# Minibinder variants against an HTH crp-type domain-containing protein

Target sequence: MEKSMLLEIVGDSIENRVIDFLIEGVGIDYTKKDIADNSGISRPTLYKIFPKLVKQNIIKTTRTIGRVQLYSINTENEKVKALLKLEEFLIKKSFEEIEIKPRLKI

Starting binder: QKEFYKKLAKALAKYSPRRRKRFLEYAEKKVEEMLKKNGASEELESKLEIIRAFKKELEEEEEEEKAQ

Structure prediction before any mutation:
């Protein structure tokens, strides 16, 4: 599986795979099942680390549909804000590399 | 403009659909800003058309996924 540019910078850990998926889907909420499936980790693995991410306010609860709780990245968390800015920067540099840096030799 | 098309496609291949959308939105904004600063430019207008074509294709893929 090819790592995202964000994961290459922050490191490919189980926690960071979850965070990377939720950053990709900023503004969307998900069930725990969706988070595990899209992060490429098992549900038991997710359940082990998930309480910490919620306690640290990196992940927040959003709504309940029936008895199913949904979650999203917490855009009010300062660490999350910094990650979102890094994500934005990486996208900008990627485009600038194809548009702004022609092969020029002095 | 074949070179720009190829470079853009290569860069987009590194991204998931949502990140491709963000990339293309940024790219469109930058080229539009360049057009405002530099005035009419056939090169920049061609790049803008290519970017918008990728955006349209991505939107069509999203609509197909919703329909399934």
């Amino acid at each position: 599986m090819e790592k995202s540019m964000l994961l290459e910078i922050v490191g490919d850990s189980i926690e960071n795979r979850v965070i990377d998926f939720l950053i990709e889907g900023v503004g969307i909420d998900y069930t725990k099942k969706d988070i595990a499936d899209n992060s490429g980790i098992s549900r038991p693995t997710l359940y082990k680390i998930f309480p910490k991410l919620v306690k640290q306010n990196i992940i927040k609860t959003t709504r309940t549909i029936g008895r199913v709780q949904l979650y999203s990245i917490n855009t009010e968390n300062e660490k999350v804000k910094a990650l979102l800015k890094l994500e934005e920067f990486l996208i900008k540099k990627s485009f600038e590399e194809i548009e702004i840096k022609p092969r020029l030799k002095i | 403009q074949k070179e720009f098309y190829k470079k853009l496609a290569k860069a987009l291949a590194k991204y998931s659909p949502r990140r491709r959308k963000r990339f293309l939105e940024y790219a469109e904004k930058k080229v539009e800003e360049m057009l405002k600063k530099n005035g009419a430019s056939e090169e920049l207008e061609s790049k803008l058309e290519i970017i918008r074509a990728f955006k349209k294709e991505l939107e069509e893929e999203e609509e197909e996924e919703k329909a399934q």

All structures and outcomes here were computed, and none was measured.

## 1. Arg18→Ala, Arg19→Phe, Tyr26→Trp

In the starting binder, the first parent, Arg18 lay against target Glu24 and Ile28, and Arg19 formed salt bridges with target Asp20, Glu24 and Glu87. Binder Tyr26 rested on target Lys92 and Phe95 and hydrogen-bonded to Glu96.

The variant ranked far worse and could not be placed reliably. Removing positive charge beside an acidic patch may have contributed.

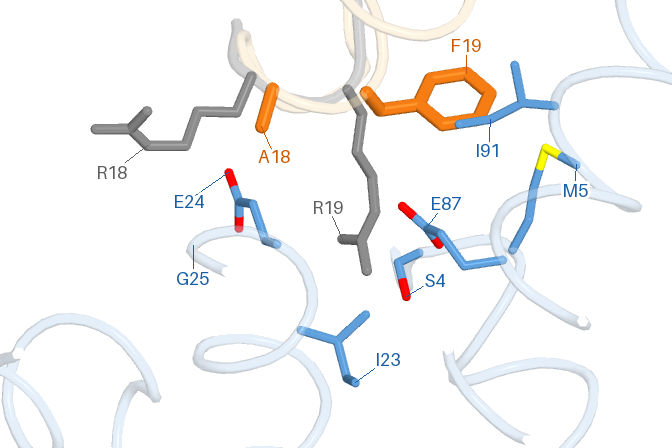
Arg19→Phe and Arg18→Ala, laid onto the parent's pose near target Glu24, Glu87 and Ile91, with old side chains gray, new ones orange and target residues blue. Throughout, dashed lines are the polar contacts of just the one model drawn; a bond that most other predictions lack is treated as absent in the text.

## 2. Ala27→Lys, Lys47→Met

Binder Ala27 sat against target Phe95, while Lys47, in the binder's third helix, paired with target Glu99.

The swaps brought a large predicted loss, with no dependable binding mode. A long, charged lysine plausibly fitted badly where a methyl group had met an aromatic ring.

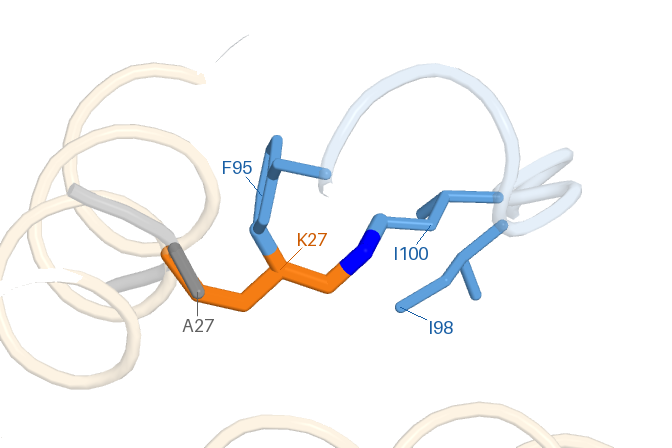
Ala27→Lys near target Phe95 and Ile98.

## 3. Tyr15→Met, Arg18→Gln, Glu63→Ala

Binder loop residue Tyr15 touched target Met5, Ile91 and Ser94, hydrogen-bonding to the serine. Binder Arg18 met target Glu24 and Ile28, and binder Glu63 had no lasting contact.

Predicted affinity fell. Gln18 kept the arginine's partners and Ala63 stayed off the target, but Met15 only grazed target Ser94. The thinner loop contact may have mattered in this combination.

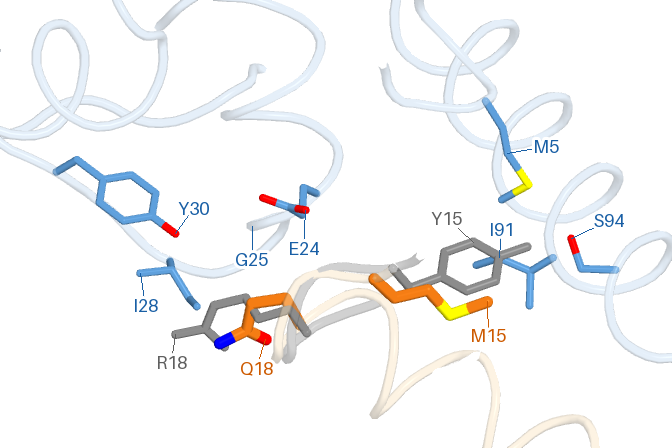
Arg18→Gln and Tyr15→Met with target Met5, Glu24, Ile28 and Ser94.

## 4. Arg18→Lys, Ala27→Ser, Lys30→Ile

All lay in the binder's second helix, Arg18 against target Glu24 and Ile28, and Ala27 and Lys30 against target Phe95.

The calculation strongly disfavored this variant, although each new residue kept those partners. Binder Arg19 lost its salt bridge to target Glu24, and binder Tyr26 left target Phe95 and met Ile91, while binder Val31 reached Phe95. These indirect shifts may explain the drop.

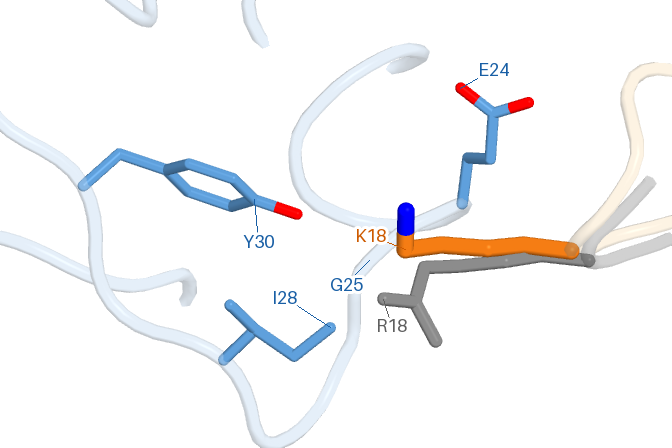
Arg18→Lys beside target Glu24 and Ile28.

## 5. Arg19→Tyr, Arg22→Met, Ala27→Arg, Lys47→His

Binder Arg19 and Arg22 both paired with target Glu87, and Arg22 also hydrogen-bonded to the target's Glu24 backbone. Binder Ala27 touched target Phe95, and binder Lys47 bridged to target Glu99.

Predicted affinity dropped sharply, and the binder's position became uncertain. Lost charge pairing and crowding at target Phe95 were both plausible causes.

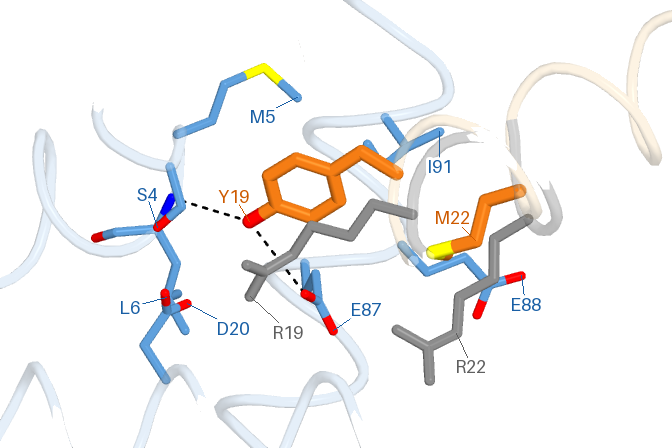
Arg19→Tyr and Arg22→Met near target Asp20, Glu87 and Ile91.

## 6. Phe4→Leu, Arg18→Asp, Arg19→Lys, Arg22→Thr

Phe4, in the binder's first helix, leaned on target Phe95 and Ile98. The binder's three arginines surrounded target Glu24.

This set was expected to hurt badly and yielded no trustworthy complex. Lys19 preserved a positive charge, but losing the other arginines and adding an aspartate probably spoiled the match to the acidic surface.

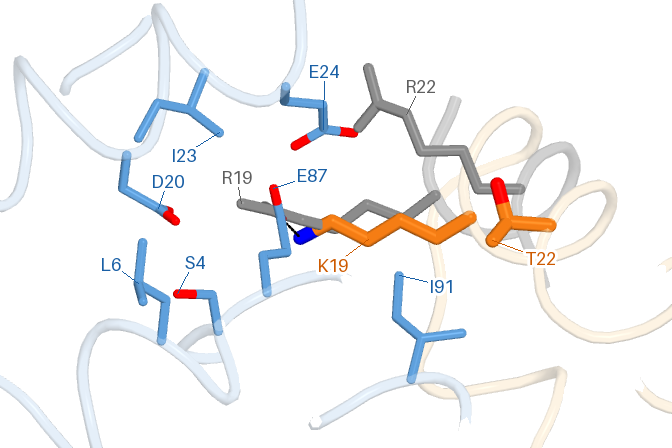
Arg19→Lys and Arg22→Thr near target Asp20, Glu24 and Glu87.

## 7. Lys7→Gln, Leu8→Ile, Tyr15→Met, Lys47→Ala

Binder Lys7 and Leu8 touched target Ile98. Binder Tyr15 spanned target Met5, Ile91 and Ser94, and binder Lys47 paired with target Glu99.

The ranking was essentially unchanged, so the parent stayed. Gln7 and Ile8 still met target Ile98, with Ile8 adding Phe95. Met15 touched target Met5, and binder Ala47 and Leu44 reached target Ile100. New nonpolar packing may have offset the lost polar bonds, including that from binder Arg22 to the target's Glu24 backbone.

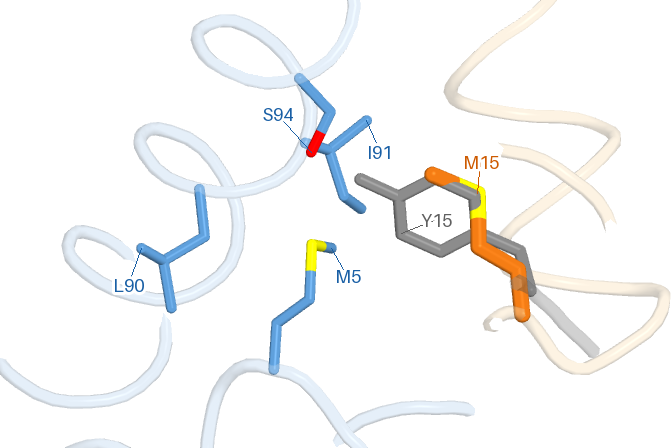
Tyr15→Met with target Met5, Ile91 and Ser94.

## 8. Phe4→Val, Phe23→Trp, Met34→Asn

Binder Phe23 nestled against target Ile91, Ser94 and Phe95. Binder Phe4 covered target Phe95 and Ile98, and binder Met34 touched target Glu99.

The variant ranked much worse, with no reliable docking. Shrinking one aromatic residue while enlarging another may have disrupted the fit around target Phe95.

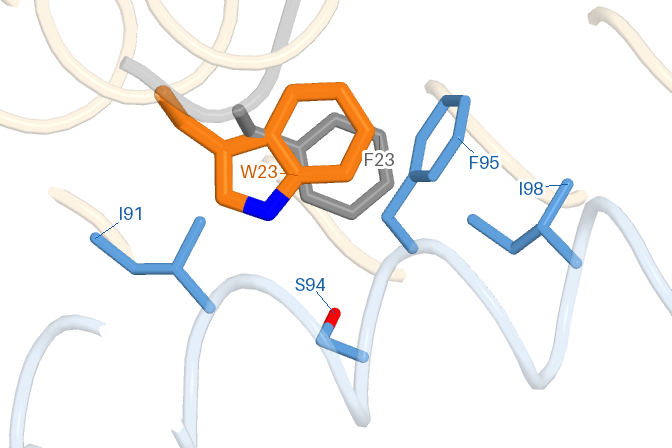
Phe23→Trp near target Ile91, Ser94 and Phe95.

## 9. Phe23→Trp, Tyr26→Trp

Both binder rings contacted target Phe95, with Tyr26 also hydrogen-bonding to target Glu96.

A steep predicted loss followed, and the binding mode was unresolved. The indoles may have been too bulky, and Trp26 lacked the hydroxyl available to tyrosine.

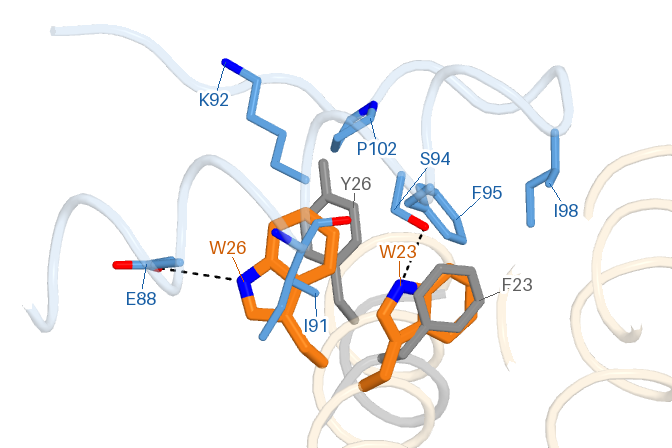
Phe23→Trp and Tyr26→Trp near target Ile91, Lys92 and Phe95.

## 10. Tyr15→Asp, Phe23→Trp

Binder Tyr15 and Phe23 shared target Ile91 and Ser94 as partners.

The pair was heavily disfavored, and the binder found no clear placement. Every variant containing Trp23 fared this way, suggesting limited room, though the swap was never tested alone. Asp15 also brought charge to a largely nonpolar spot.

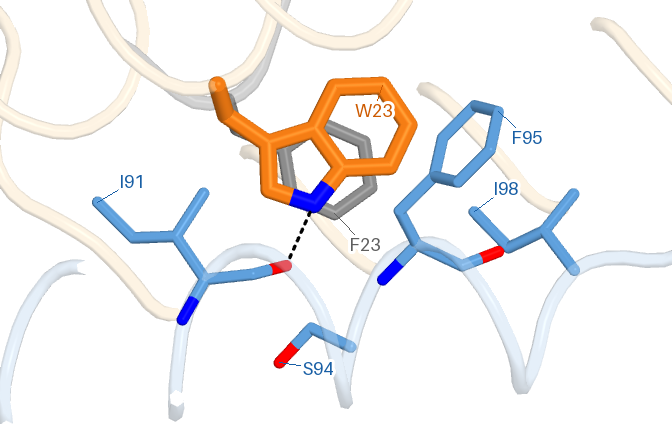
Phe23→Trp beside target Ile91, Ser94, Phe95 and Ile98.

## 11. Tyr15→His, Arg19→Tyr

Binder Tyr15 hydrogen-bonded to target Ser94, and binder Arg19 bridged target Asp20, Glu24 and Glu87.

Predicted affinity fell a long way. His15 retained only target Met5. Tyr19 touched target Ser4 and Met5 and hydrogen-bonded to Asp20 and Glu87, but neutral bonds probably substituted poorly for salt bridges. Binder Phe4 also slipped off target Phe95.

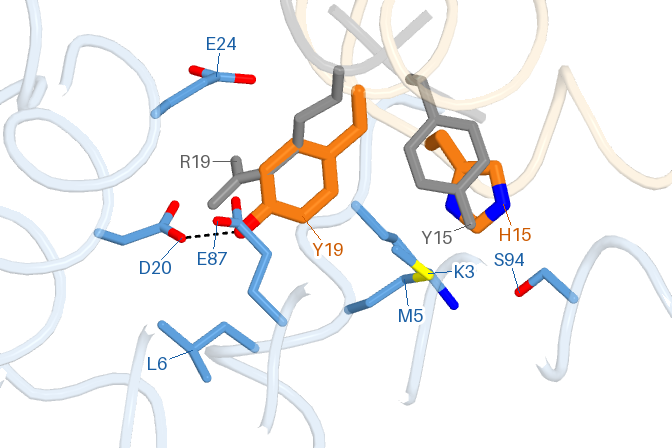
Arg19→Tyr and Tyr15→His with target Met5, Asp20, Glu87 and Ser94.

## 12. Glu3→Gly, Lys7→Asp

In the binder's first helix, Glu3 had no steady partner and Lys7 lay on target Ile98.

The result was a predicted gain, and this variant became the parent. Asp7 kept target Ile98 and formed a salt bridge with target Arg103, which Gly3 brushed. Reversing the charge at position 7 likely suited the target's basic tail.

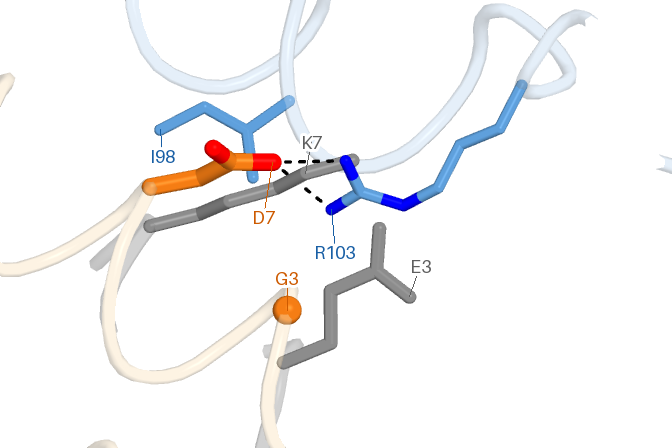
Lys7→Asp and Glu3→Gly with target Ile98 and Arg103.

## 13. Phe23→Met, Ala27→His, Ile51→Asn

Binder Phe23 and Ala27 pressed against target Phe95, and Ile51, from the binder's third helix, lightly touched it.

The variant ranked far below the parent and had no convincing pose. Removing a ring and adding polar groups probably degraded this hydrophobic cluster.

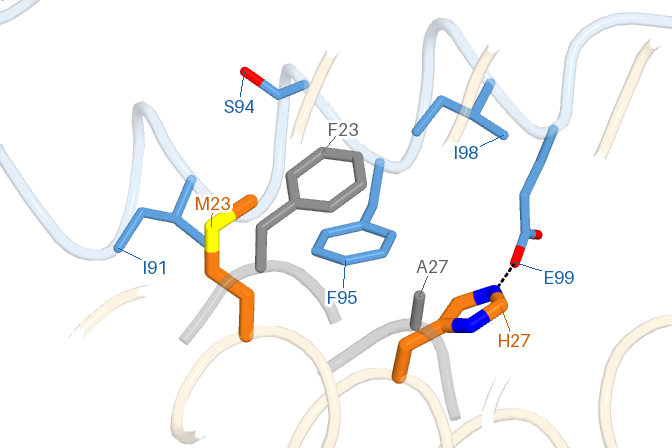
Phe23→Met and Ala27→His near target Ile91, Phe95 and Ile98.

## 14. Ser16→Gly, Arg18→Gln, Lys30→Arg, Met34→Arg

Binder Ser16 hydrogen-bonded to target Glu24, and binder Arg18 lay against target Glu24 and Ile28. Binder Lys30 touched target Phe95, while binder Met34 only skimmed target Glu99.

Predicted affinity rose, and all four swaps were carried forward. Arg30 kept target Phe95 and added salt bridges to Glu96 and Glu99. Arg34 also paired with target Glu99, while binder Lys47 lost that bridge. Gly16 only grazed target Glu24, but binder Gln18 and Arg19 gained backbone hydrogen bonds to it. Since Gln18 also appeared in the disfavored variant 3, the new charge pairs were a likelier explanation, though they were not isolated.

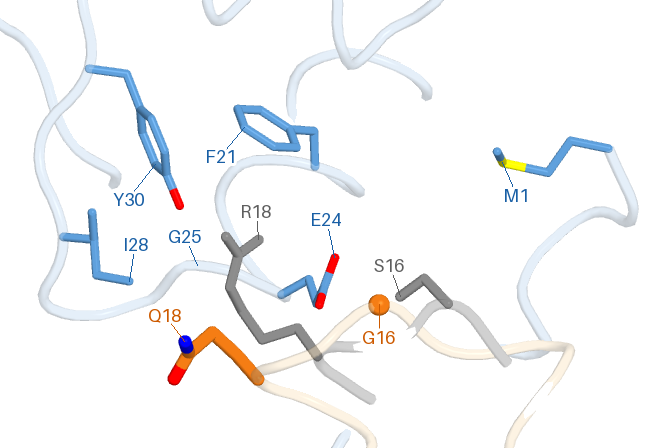
Arg18→Gln and Ser16→Gly with target Glu24, Gly25 and Ile28.

## 15. Lys14→Ser, Phe23→Lys, Ala27→Ile, Ile51→Lys

Binder Lys14 paired with target Glu2, and binder Phe23, Ala27 and Ile51 clustered on target Phe95.

These swaps were expected to hurt severely, and no dependable complex emerged. Burying lysines against a nonpolar surface was probably costly, and Ile27 may have added crowding.

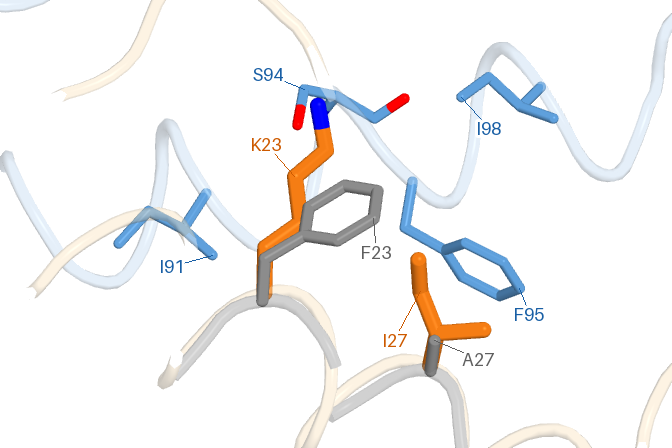
Phe23→Lys and Ala27→Ile, laid onto the parent's pose near target Ile91, Phe95 and Ile98.

## 16. Gln1→Ser, Gly3→Glu, Asp7→Glu, Lys29→Glu

Binder Gln1 and Gly3 brushed target Arg103. Binder Asp7 touched target Ile98 and bridged to Lys101 and Arg103, while binder Lys29 had no regular partner.

The calculation rated this about level with the parent, which was retained. Glu7 kept target Ile98 and Lys101 but lost Arg103, and the other new residues made no lasting contact. Either acid seemed acceptable at position 7.

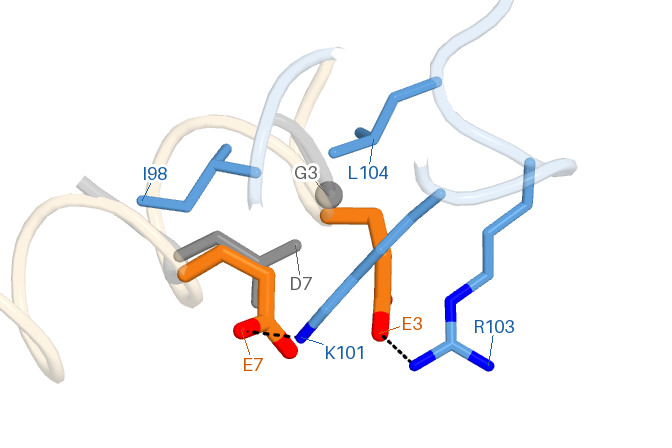
Asp7→Glu and Gly3→Glu with target Ile98, Lys101 and Arg103.

## 17. Arg19→Leu, Arg22→Leu, Phe23→Tyr, Arg30→Leu

Binder Arg19 paired with target Asp20 and Glu87, Arg22 with target Glu87, and Arg30 with target Glu96 and Glu99. Binder Phe23 met target Ile91, Ser94 and Phe95.

The variant ranked worse, and its pose shifted. Leu19 settled on target Glu24, Val26 and Ile91, Leu22 on target Glu88, and Leu30 on target Phe95. Tyr23 kept target Ile91 and Phe95. The new packing apparently could not make up for the missing salt bridges.

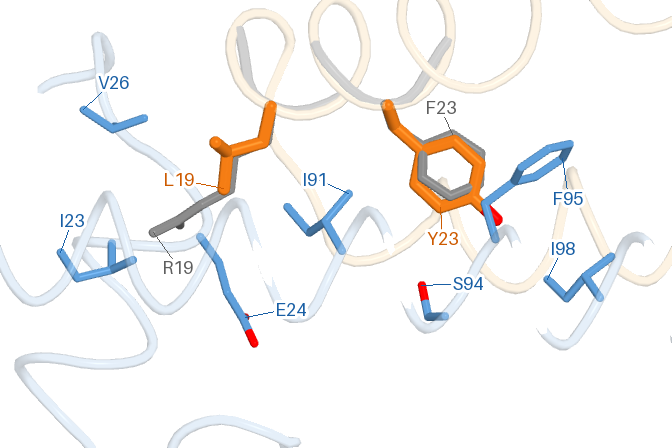
Arg19→Leu and Phe23→Tyr, with the parent laid onto the new pose, near target Glu24, Val26, Ile91 and Phe95.

## 18. Gln1→Ser, Tyr15→Met, Glu64→Arg

Binder Gln1 grazed target Arg103, binder Tyr15 hydrogen-bonded to target Ser94, and binder Glu64 had no steady contact.

The calculation favored this variant, and it replaced the parent. Met15 only lightly touched target Met5 and Ser94, and neither Ser1 nor Arg64 engaged the target. The contacts did not explain the gain, and Met15 had also appeared in a worse variant and a level one.

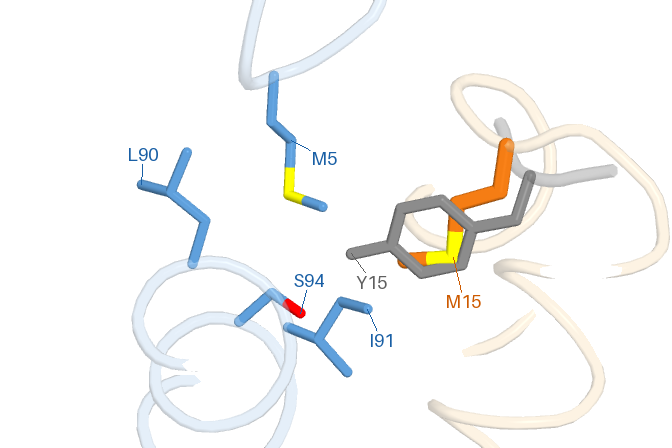
Tyr15→Met beside target Met5, Ile91 and Ser94.

## The resulting design and what the predictions favor

Variant 18 was the best overall, combining its own swaps with those of variants 12 and 14. It ranked far above the start, with a confidently predicted interface.

Final binder: SKGFYKDLAKALAKMGPQRRKRFLEYAEKRVEERLKKNGASEELESKLEIIRAFKKELEEEEEREKAQ

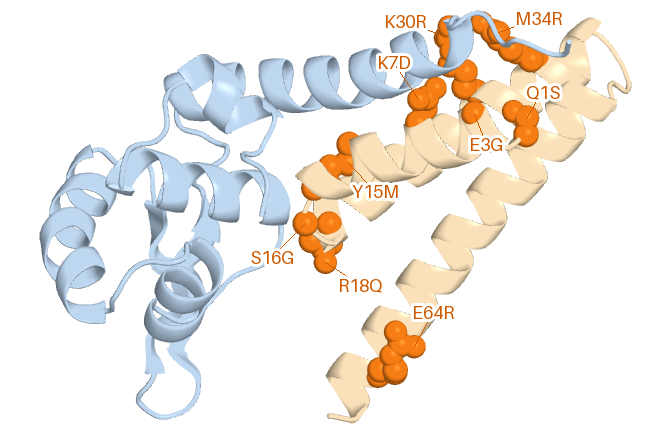
The final complex, with the target pale blue, the binder pale orange and side chains that differ from the start as orange spheres.

The predictions favored a hydrophobic center flanked by complementary charges. Around target Ile91, Phe95 and Ile98, that meant binder Phe4, Phe23 and Tyr26, a small Ala27, and aliphatic residues at 8 and 51.

On one flank, binder Arg19 and Arg22 served the target's Asp20, Glu24 and Glu87 patch, helped by backbone hydrogen bonds from binder residues 16, 18 and 19 to target Glu24. On the other, binder Arg30 and Arg34 met target Glu96 and Glu99, and an acid at binder position 7 suited target Lys101 and Arg103. Binder positions 15, 18 and 47 could change in some combinations without a predicted loss.

The changes to avoid, judged from swaps made in groups, were replacing binder Arg19 or Arg22, enlarging Ala27, putting tryptophan at 23 or 26, and burying polar side chains against target Phe95.